# Changing a minibinder against ribonuclease P protein

The target is the ribonuclease P protein component from Bacteroidota.

Target sequence: MPDPAYDLPLTHRLKSRAAISLLFTEGKSLVQEPLRLVYRQQPAKGDVAYRIAFSVSKRNHPKATDRNRIKRLLREGFRLEQHQLQIPEGIHADIICLYQSKKPTTFNELKGKFHLALERLSKELERGL

Starting binder: DDDFEDELYMLFAELKEAIEEGDKDKVIQLARKIMSYLEKAGDSESEKRFYRSALKKAIEKAYSLLDQ

The two are predicted to dock like this:
């Protein structure tokens, strides 16, 4: 039975190709190793405050089972620390979280890194208005 | 599906950083890698077309920034 605490609802998953294209052409980058957050804010449309995607490259982790495990840990770490992500009213944020290390990781490491990264992102979103 | 896009996302993120650093050689290298990756068999043509457009826009922004 899947544990709901580790799933991100589909409404919070970033899947729009147009939004992803804008992220890489207009977005900003925030590095909290081993995490890189590429993000872009826009006026809210009354839906969710953010959408996020998680990425683990084949170049860094050739085995699919390793990539799937790291993605699961990324989602879990983000979900448990998402309260740190404070998005200003009237703003929507699109986010891609990239795992940039060739090294394996642990839940405790990622949870701690998300704590710091999301606090920093919240400050950047406040400044960007 | 996810593996192909995950590598593209990493390459695009690296390209974005190279543009912001003004590293012209790395921009060219990464643009070539992305183009080569998009010609890879197995993905839909609509997905490839979409990411080719994203690459073109990133390069256009790069020319604007590198001229300053």

All structures here are computed, and each effect on binding is a prediction drawn from those models, not a measurement.

## D6R and Y9E

Q: What do D6R and Y9E, both in binder helix 1, do to the starting design?

A: The pair is predicted to be very harmful, and the start remains the current lead. D6 hydrogen-bonds to target S55 and forms a salt bridge with target K71, while Y9 rests against target I20, F24 and I96. The mutant has no reliable modelled placement. Plausibly, arginine repels the lysine and glutamate suits the greasy patch poorly.

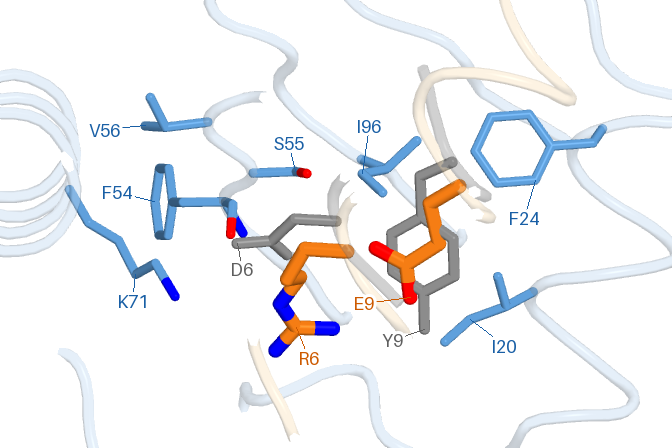
Y9E and D6R near target I20, F24, S55, K71 and I96, with old side chains gray, new ones orange and target residues blue. Each close-up shows one of several predicted models, with close polar atoms joined by dashes; the discussion ignores those that don't recur across predictions.

## E14Y and F50I

Q: How does the binder take E14Y in helix 1 with F50I in helix 3?

A: These changes are predicted to be harmless but bring no gain, so neither is kept. Y14 gives up a salt bridge to target R59 and only grazes it. I50 holds target R17 but loses phenylalanine's reach to A18 and S21. Neither lost interaction seems essential in this design.

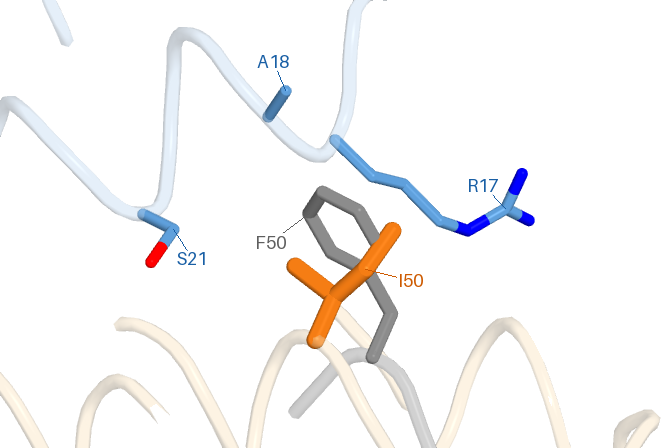
F50I beside target R17, A18 and S21.

## E47W and F50D

Q: What if helix 3 carries E47W and F50D?

A: The predicted effect is neutral, and the current lead stays. W47 lies against target R17 without glutamate's salt bridge. D50 hydrogen-bonds to the backbone of target A18, and binder Y51 now meets target R17. These gains may offset the losses, which include binder D6's backbone hydrogen bond to target S55.

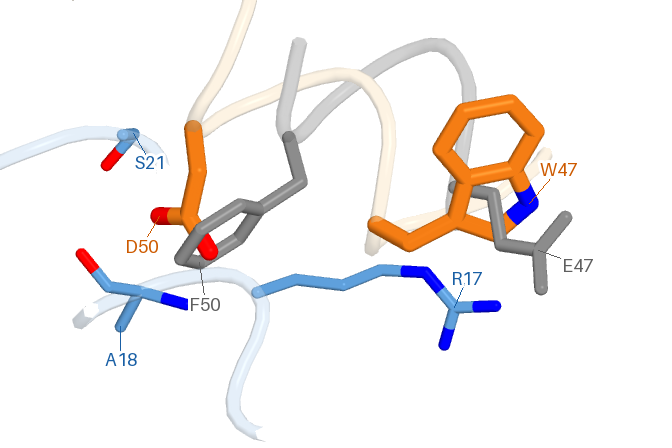
F50D and E47W with target R17, A18 and S21.

## E7N and A58S

Q: Does E7N in helix 1, joined by A58S in helix 3, matter?

A: This mutant is predicted to be harmless, without displacing the current lead. N7 loses the salt bridge to target R59 but hydrogen-bonds to the backbone of target K58 as well as R59, perhaps an even trade. Binder position 58 only brushes target T25 either way.

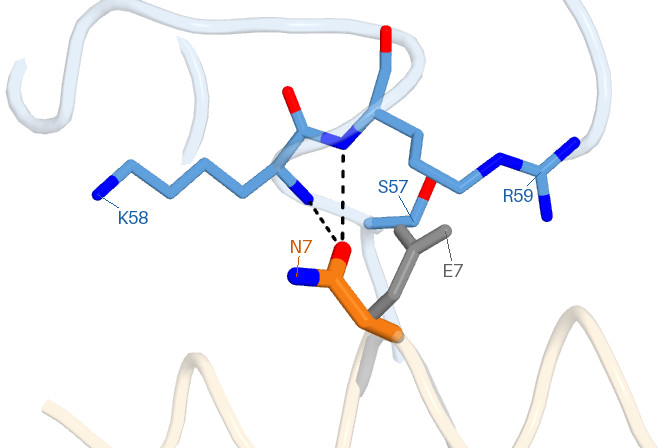
E7N next to target S57, K58 and R59.

## D2E and E7D

Q: What comes of D2E and E7D, which lengthen one acid in helix 1 and shorten another?

A: Together they are predicted to be helpful, and both enter the current lead. D2 hardly reaches target K71, whereas the longer E2 forms a salt bridge with it. D7 trades its predecessor's salt bridge to target R59 for a fit against both K58 and R59, with hydrogen bonds to their backbone. Binder D6 loses its backbone bond to target S55. The gain may come from better-placed acids on a basic surface, though neither change is tested alone.

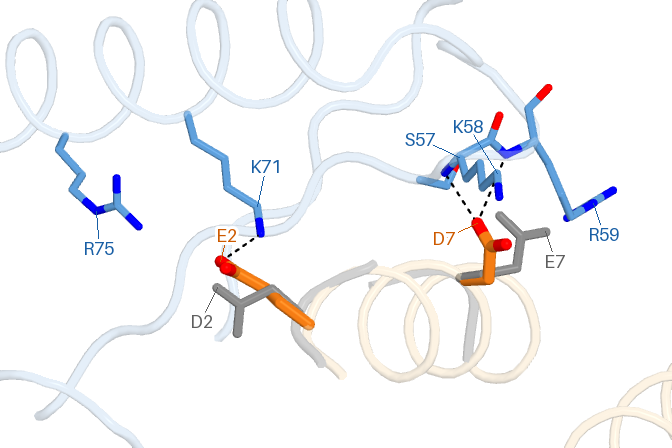
E7D and D2E near target K58, R59, K71 and R75.

## F12L and K33E

Q: Where do F12L in helix 1 and K33E in helix 2 leave the design?

A: The combination is predicted to be harmful and is dropped. On paper E33 looks attractive, replacing a like-charge encounter with target R59 by a salt bridge. L12 still touches target F24, which binder K16 now meets too. The contacts do not explain the decline, though leucine may fit F24 less well than an aromatic ring does.

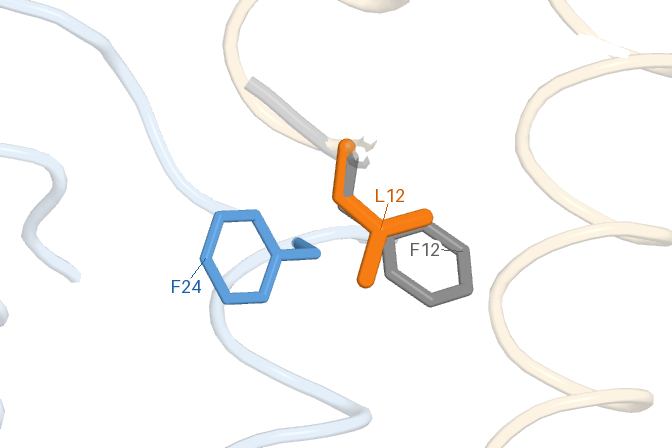
F12L against target F24.

## Y9F and A54L

Q: What happens with Y9F in helix 1 and A54L in helix 3?

A: This pair is predicted to be very helpful, and both changes join the current lead. F9 keeps tyrosine's contacts with target I20, F24 and I96 and adds S55. L54 extends beyond alanine's contact with target S21 to reach F24.

Nearby, binder S46 gains a hydrogen bond to target R17, and binder F50 shifts from target A18 toward I20. Binder E5 and E47 loosen their hold on target R17. Removing a hydroxyl and adding nonpolar bulk probably seals the hydrophobic patch better, but the credit belongs to the pair.

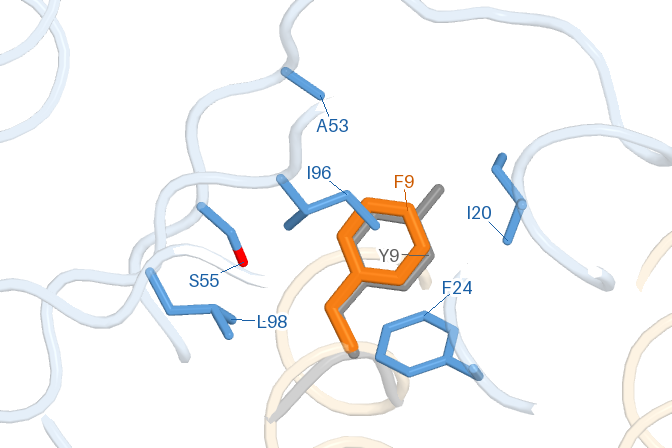
Y9F among target I20, F24, S55, I96 and L98.

## F12L and E45P

Q: How does F12L fare alongside E45P in helix 3?

A: The mutant is predicted to be harmful, so the current lead stands. L12 stays on target F24, and binder position 45 has no lasting target contact before or after. Yet binder F9 loses target S55, S46 loses target R17, and F50 loses target I20. Proline may disturb the helix. Still, both F12L mutants decline, which casts suspicion on the lost ring without isolating it.

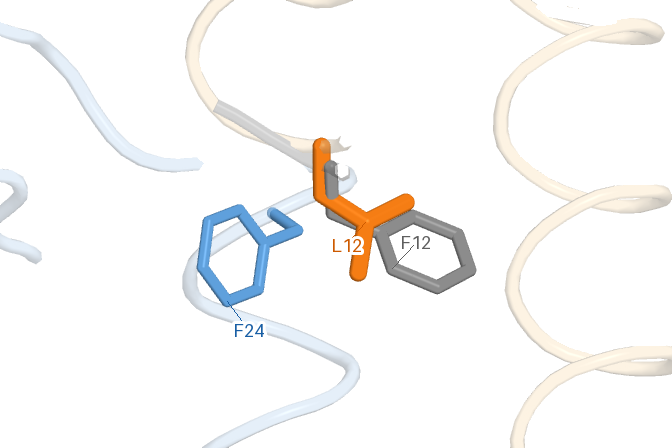
F12L beside target F24.

## E20H and I59L

Q: What is the effect of E20H in helix 1 plus I59L in helix 3?

A: They are predicted to be harmless and are not carried forward. E20 only skims target G27, and H20 makes no lasting contact. Neither isoleucine nor leucine at binder position 59 engages the target, so there is probably little to gain or lose.

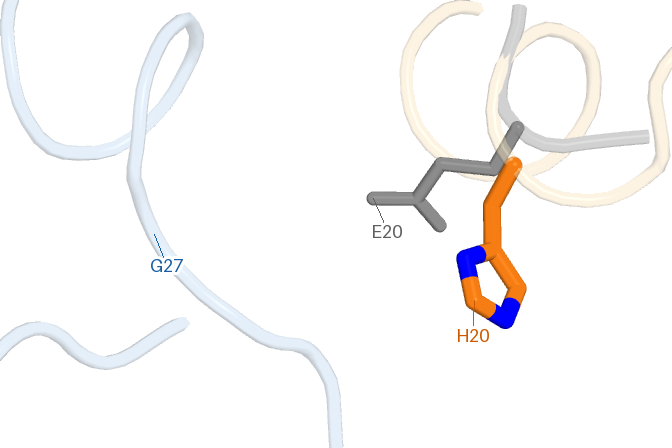
E20H near target G27.

## K16L and A58M

Q: And K16L in helix 1 with A58M in helix 3?

A: The prediction is no real change, leaving the current lead in place. L16 forfeits lysine's hydrogen bond to the backbone of target G27 and its fit against G27 and K28. Binder D7 also eases off target R59. In possible compensation, M58 reaches target F24 and binder A13 settles against target L98.

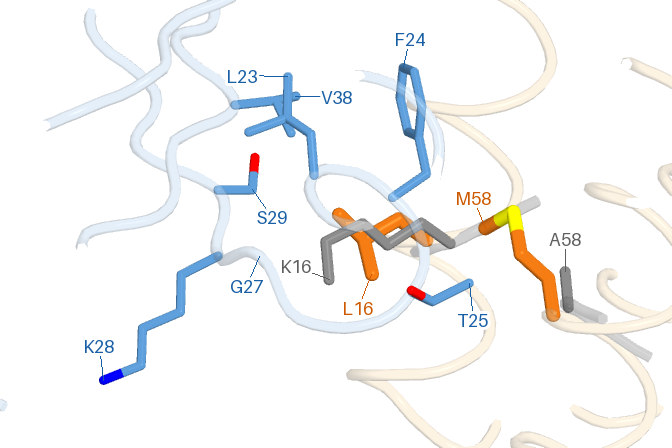
K16L and A58M around target F24, T25, G27 and K28.

## E17N and F50M

Q: What follows from E17N in helix 1 and F50M in helix 3?

A: A very harmful effect is predicted, and both are discarded. Uncharged N17 cannot keep the salt bridge to target R36. M50 retains target R17 but lets go of I20 and S21. Either loss could be responsible. Position 50 tolerates replacement in the starting design, so any need for phenylalanine would depend on its surroundings.

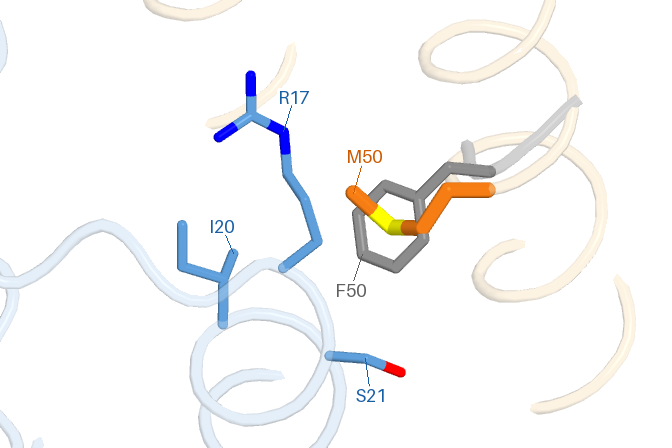
F50M with target R17, I20 and S21.

## S36A and K61I

Q: How does the design respond to S36A in helix 2 and K61I in helix 3?

A: Both together are predicted to be harmless, and the current lead is unchanged. Binder position 36 stays clear of the target. I61 swaps lysine's hydrogen bond to the backbone of target T25 for nonpolar contact with that residue, while binder K57 gains a hydrogen bond to target S21. The exchange appears balanced.

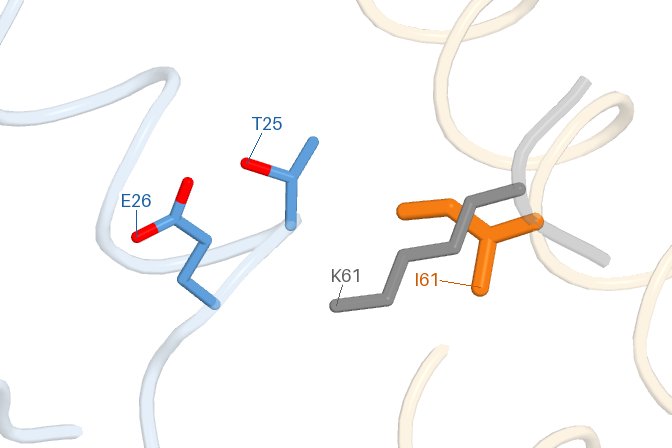
K61I beside target T25 and E26.

## E47Y and K61S

Q: What about E47Y and K61S, both in helix 3?

A: These are predicted to be harmful and are left behind. Y47 leans on target R17, which E47 scarcely touches, but the short S61 loses target T25 altogether. Since the isoleucine mutant keeps that contact and holds its ground, reach at position 61 may matter, although Y47 could share the blame.

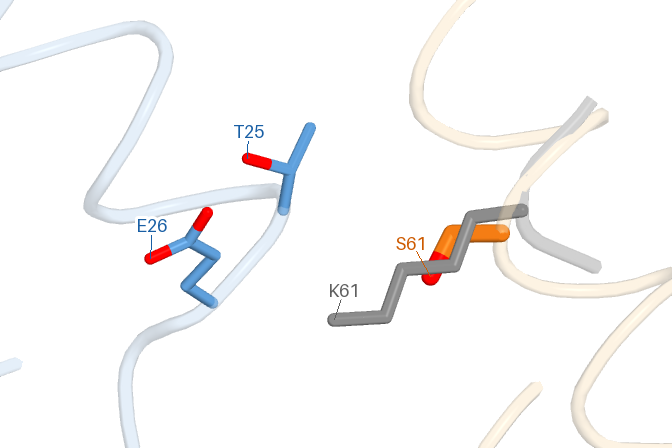
K61S near target T25 and E26.

## F50Y and L54M

Q: What do the conservative changes F50Y and L54M do in helix 3?

A: They are predicted to be very harmful, and the current lead holds. Y50 hydrogen-bonds to the backbone of target R17 and S21 but no longer nestles against I20 and S21. Binder S46 loses its bond to target R17. M54 touches target S21 and F24, just as leucine does. The new hydrogen bonds may be poor payment for the lost fit, though methionine's part is unknown.

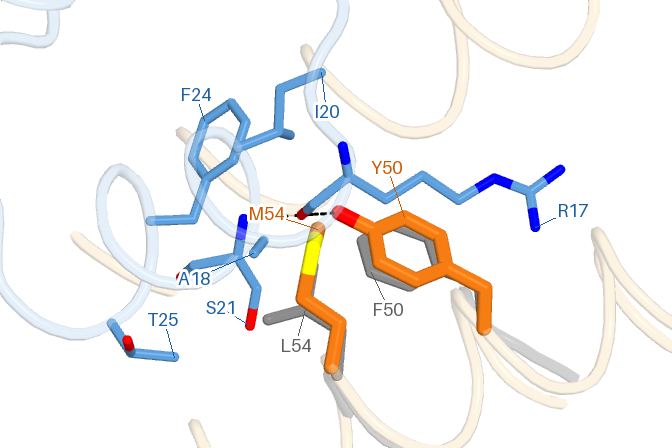
F50Y and L54M facing target R17, I20, S21 and F24.

## D3E and D7H

Q: Do D3E and D7H in helix 1 alter the picture?

A: The mutant is predicted to be harmless but no better, so it is set aside. E3 preserves the salt bridge to target R67 and the contact with K58. H7 stays against target K58 and hydrogen-bonds to S57 in place of the K58 and R59 backbone. This loop seems to accept several polar partners.

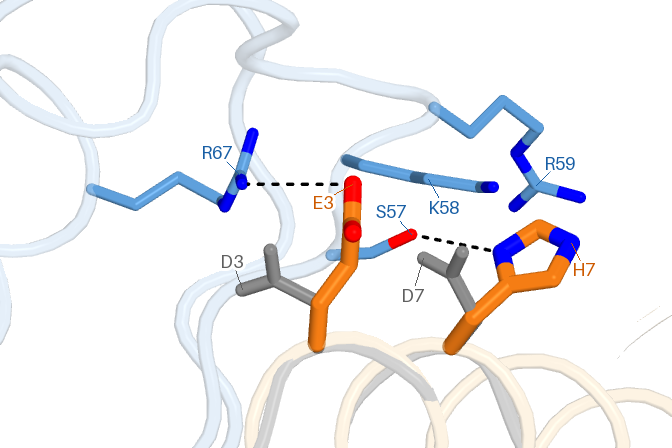
D7H and D3E near target S57, K58, R59 and R67.

## M10W and A13I

Q: How do M10W and A13I play out in helix 1?

A: The pair is predicted to be very harmful and is not kept. M10 lies against target L98 and Q100. W10 adds target V56, S57, Y99 and a hydrogen bond to S55, while I13 presses on target F24 and L98, which alanine only grazes. However, binder D6 loses target V56 and binder D7 loses target R59. The extra bulk may pry the helix from that loop.

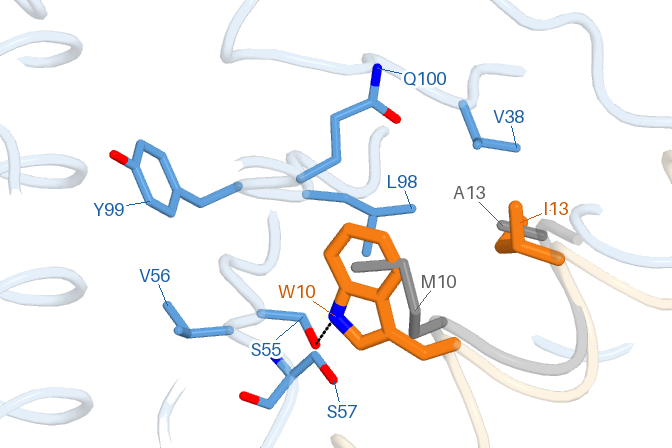
M10W and A13I with target S55, V56, S57, L98 and Q100.

## The resulting design

The best design carries D2E, E7D, Y9F and A54L. It is predicted to be a large improvement on the start, with a confidently modelled interface.

Final binder: DEDFEDDLFMLFAELKEAIEEGDKDKVIQLARKIMSYLEKAGDSESEKRFYRSLLKKAIEKAYSLLDQ

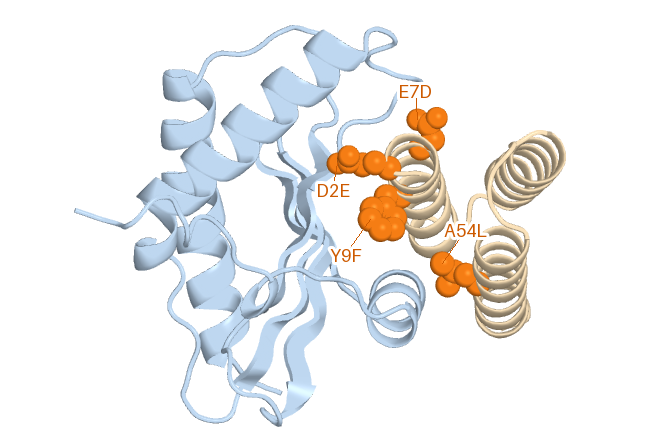
The final complex, with the target pale blue, the binder pale orange and side chains that differ from the start as orange spheres.

## What this target wants

The predictions favor a hydrophobic center, with binder F9, F12, F50 and L54 covering the target surface around I20, S21, F24 and I96. They favor modest side chains at binder positions 10 and 13, near target L98.

Around that center, the favored design sets acids against basic residues: binder E2 and D6 with target K71, D3 with target R67, and E17 with target R36. Binder position 7 suits a polar side chain facing the target's S57–R59 loop, and position 61 one long enough to reach target T25.

With the caution that every change comes paired, the predictions argue against charge reversal at binder position 6 with an acid at 9, leucine at 12, added bulk at 10 and 13, and losing the acid at 17. They also disfavor disturbing F50 once F9 and L54 are in place.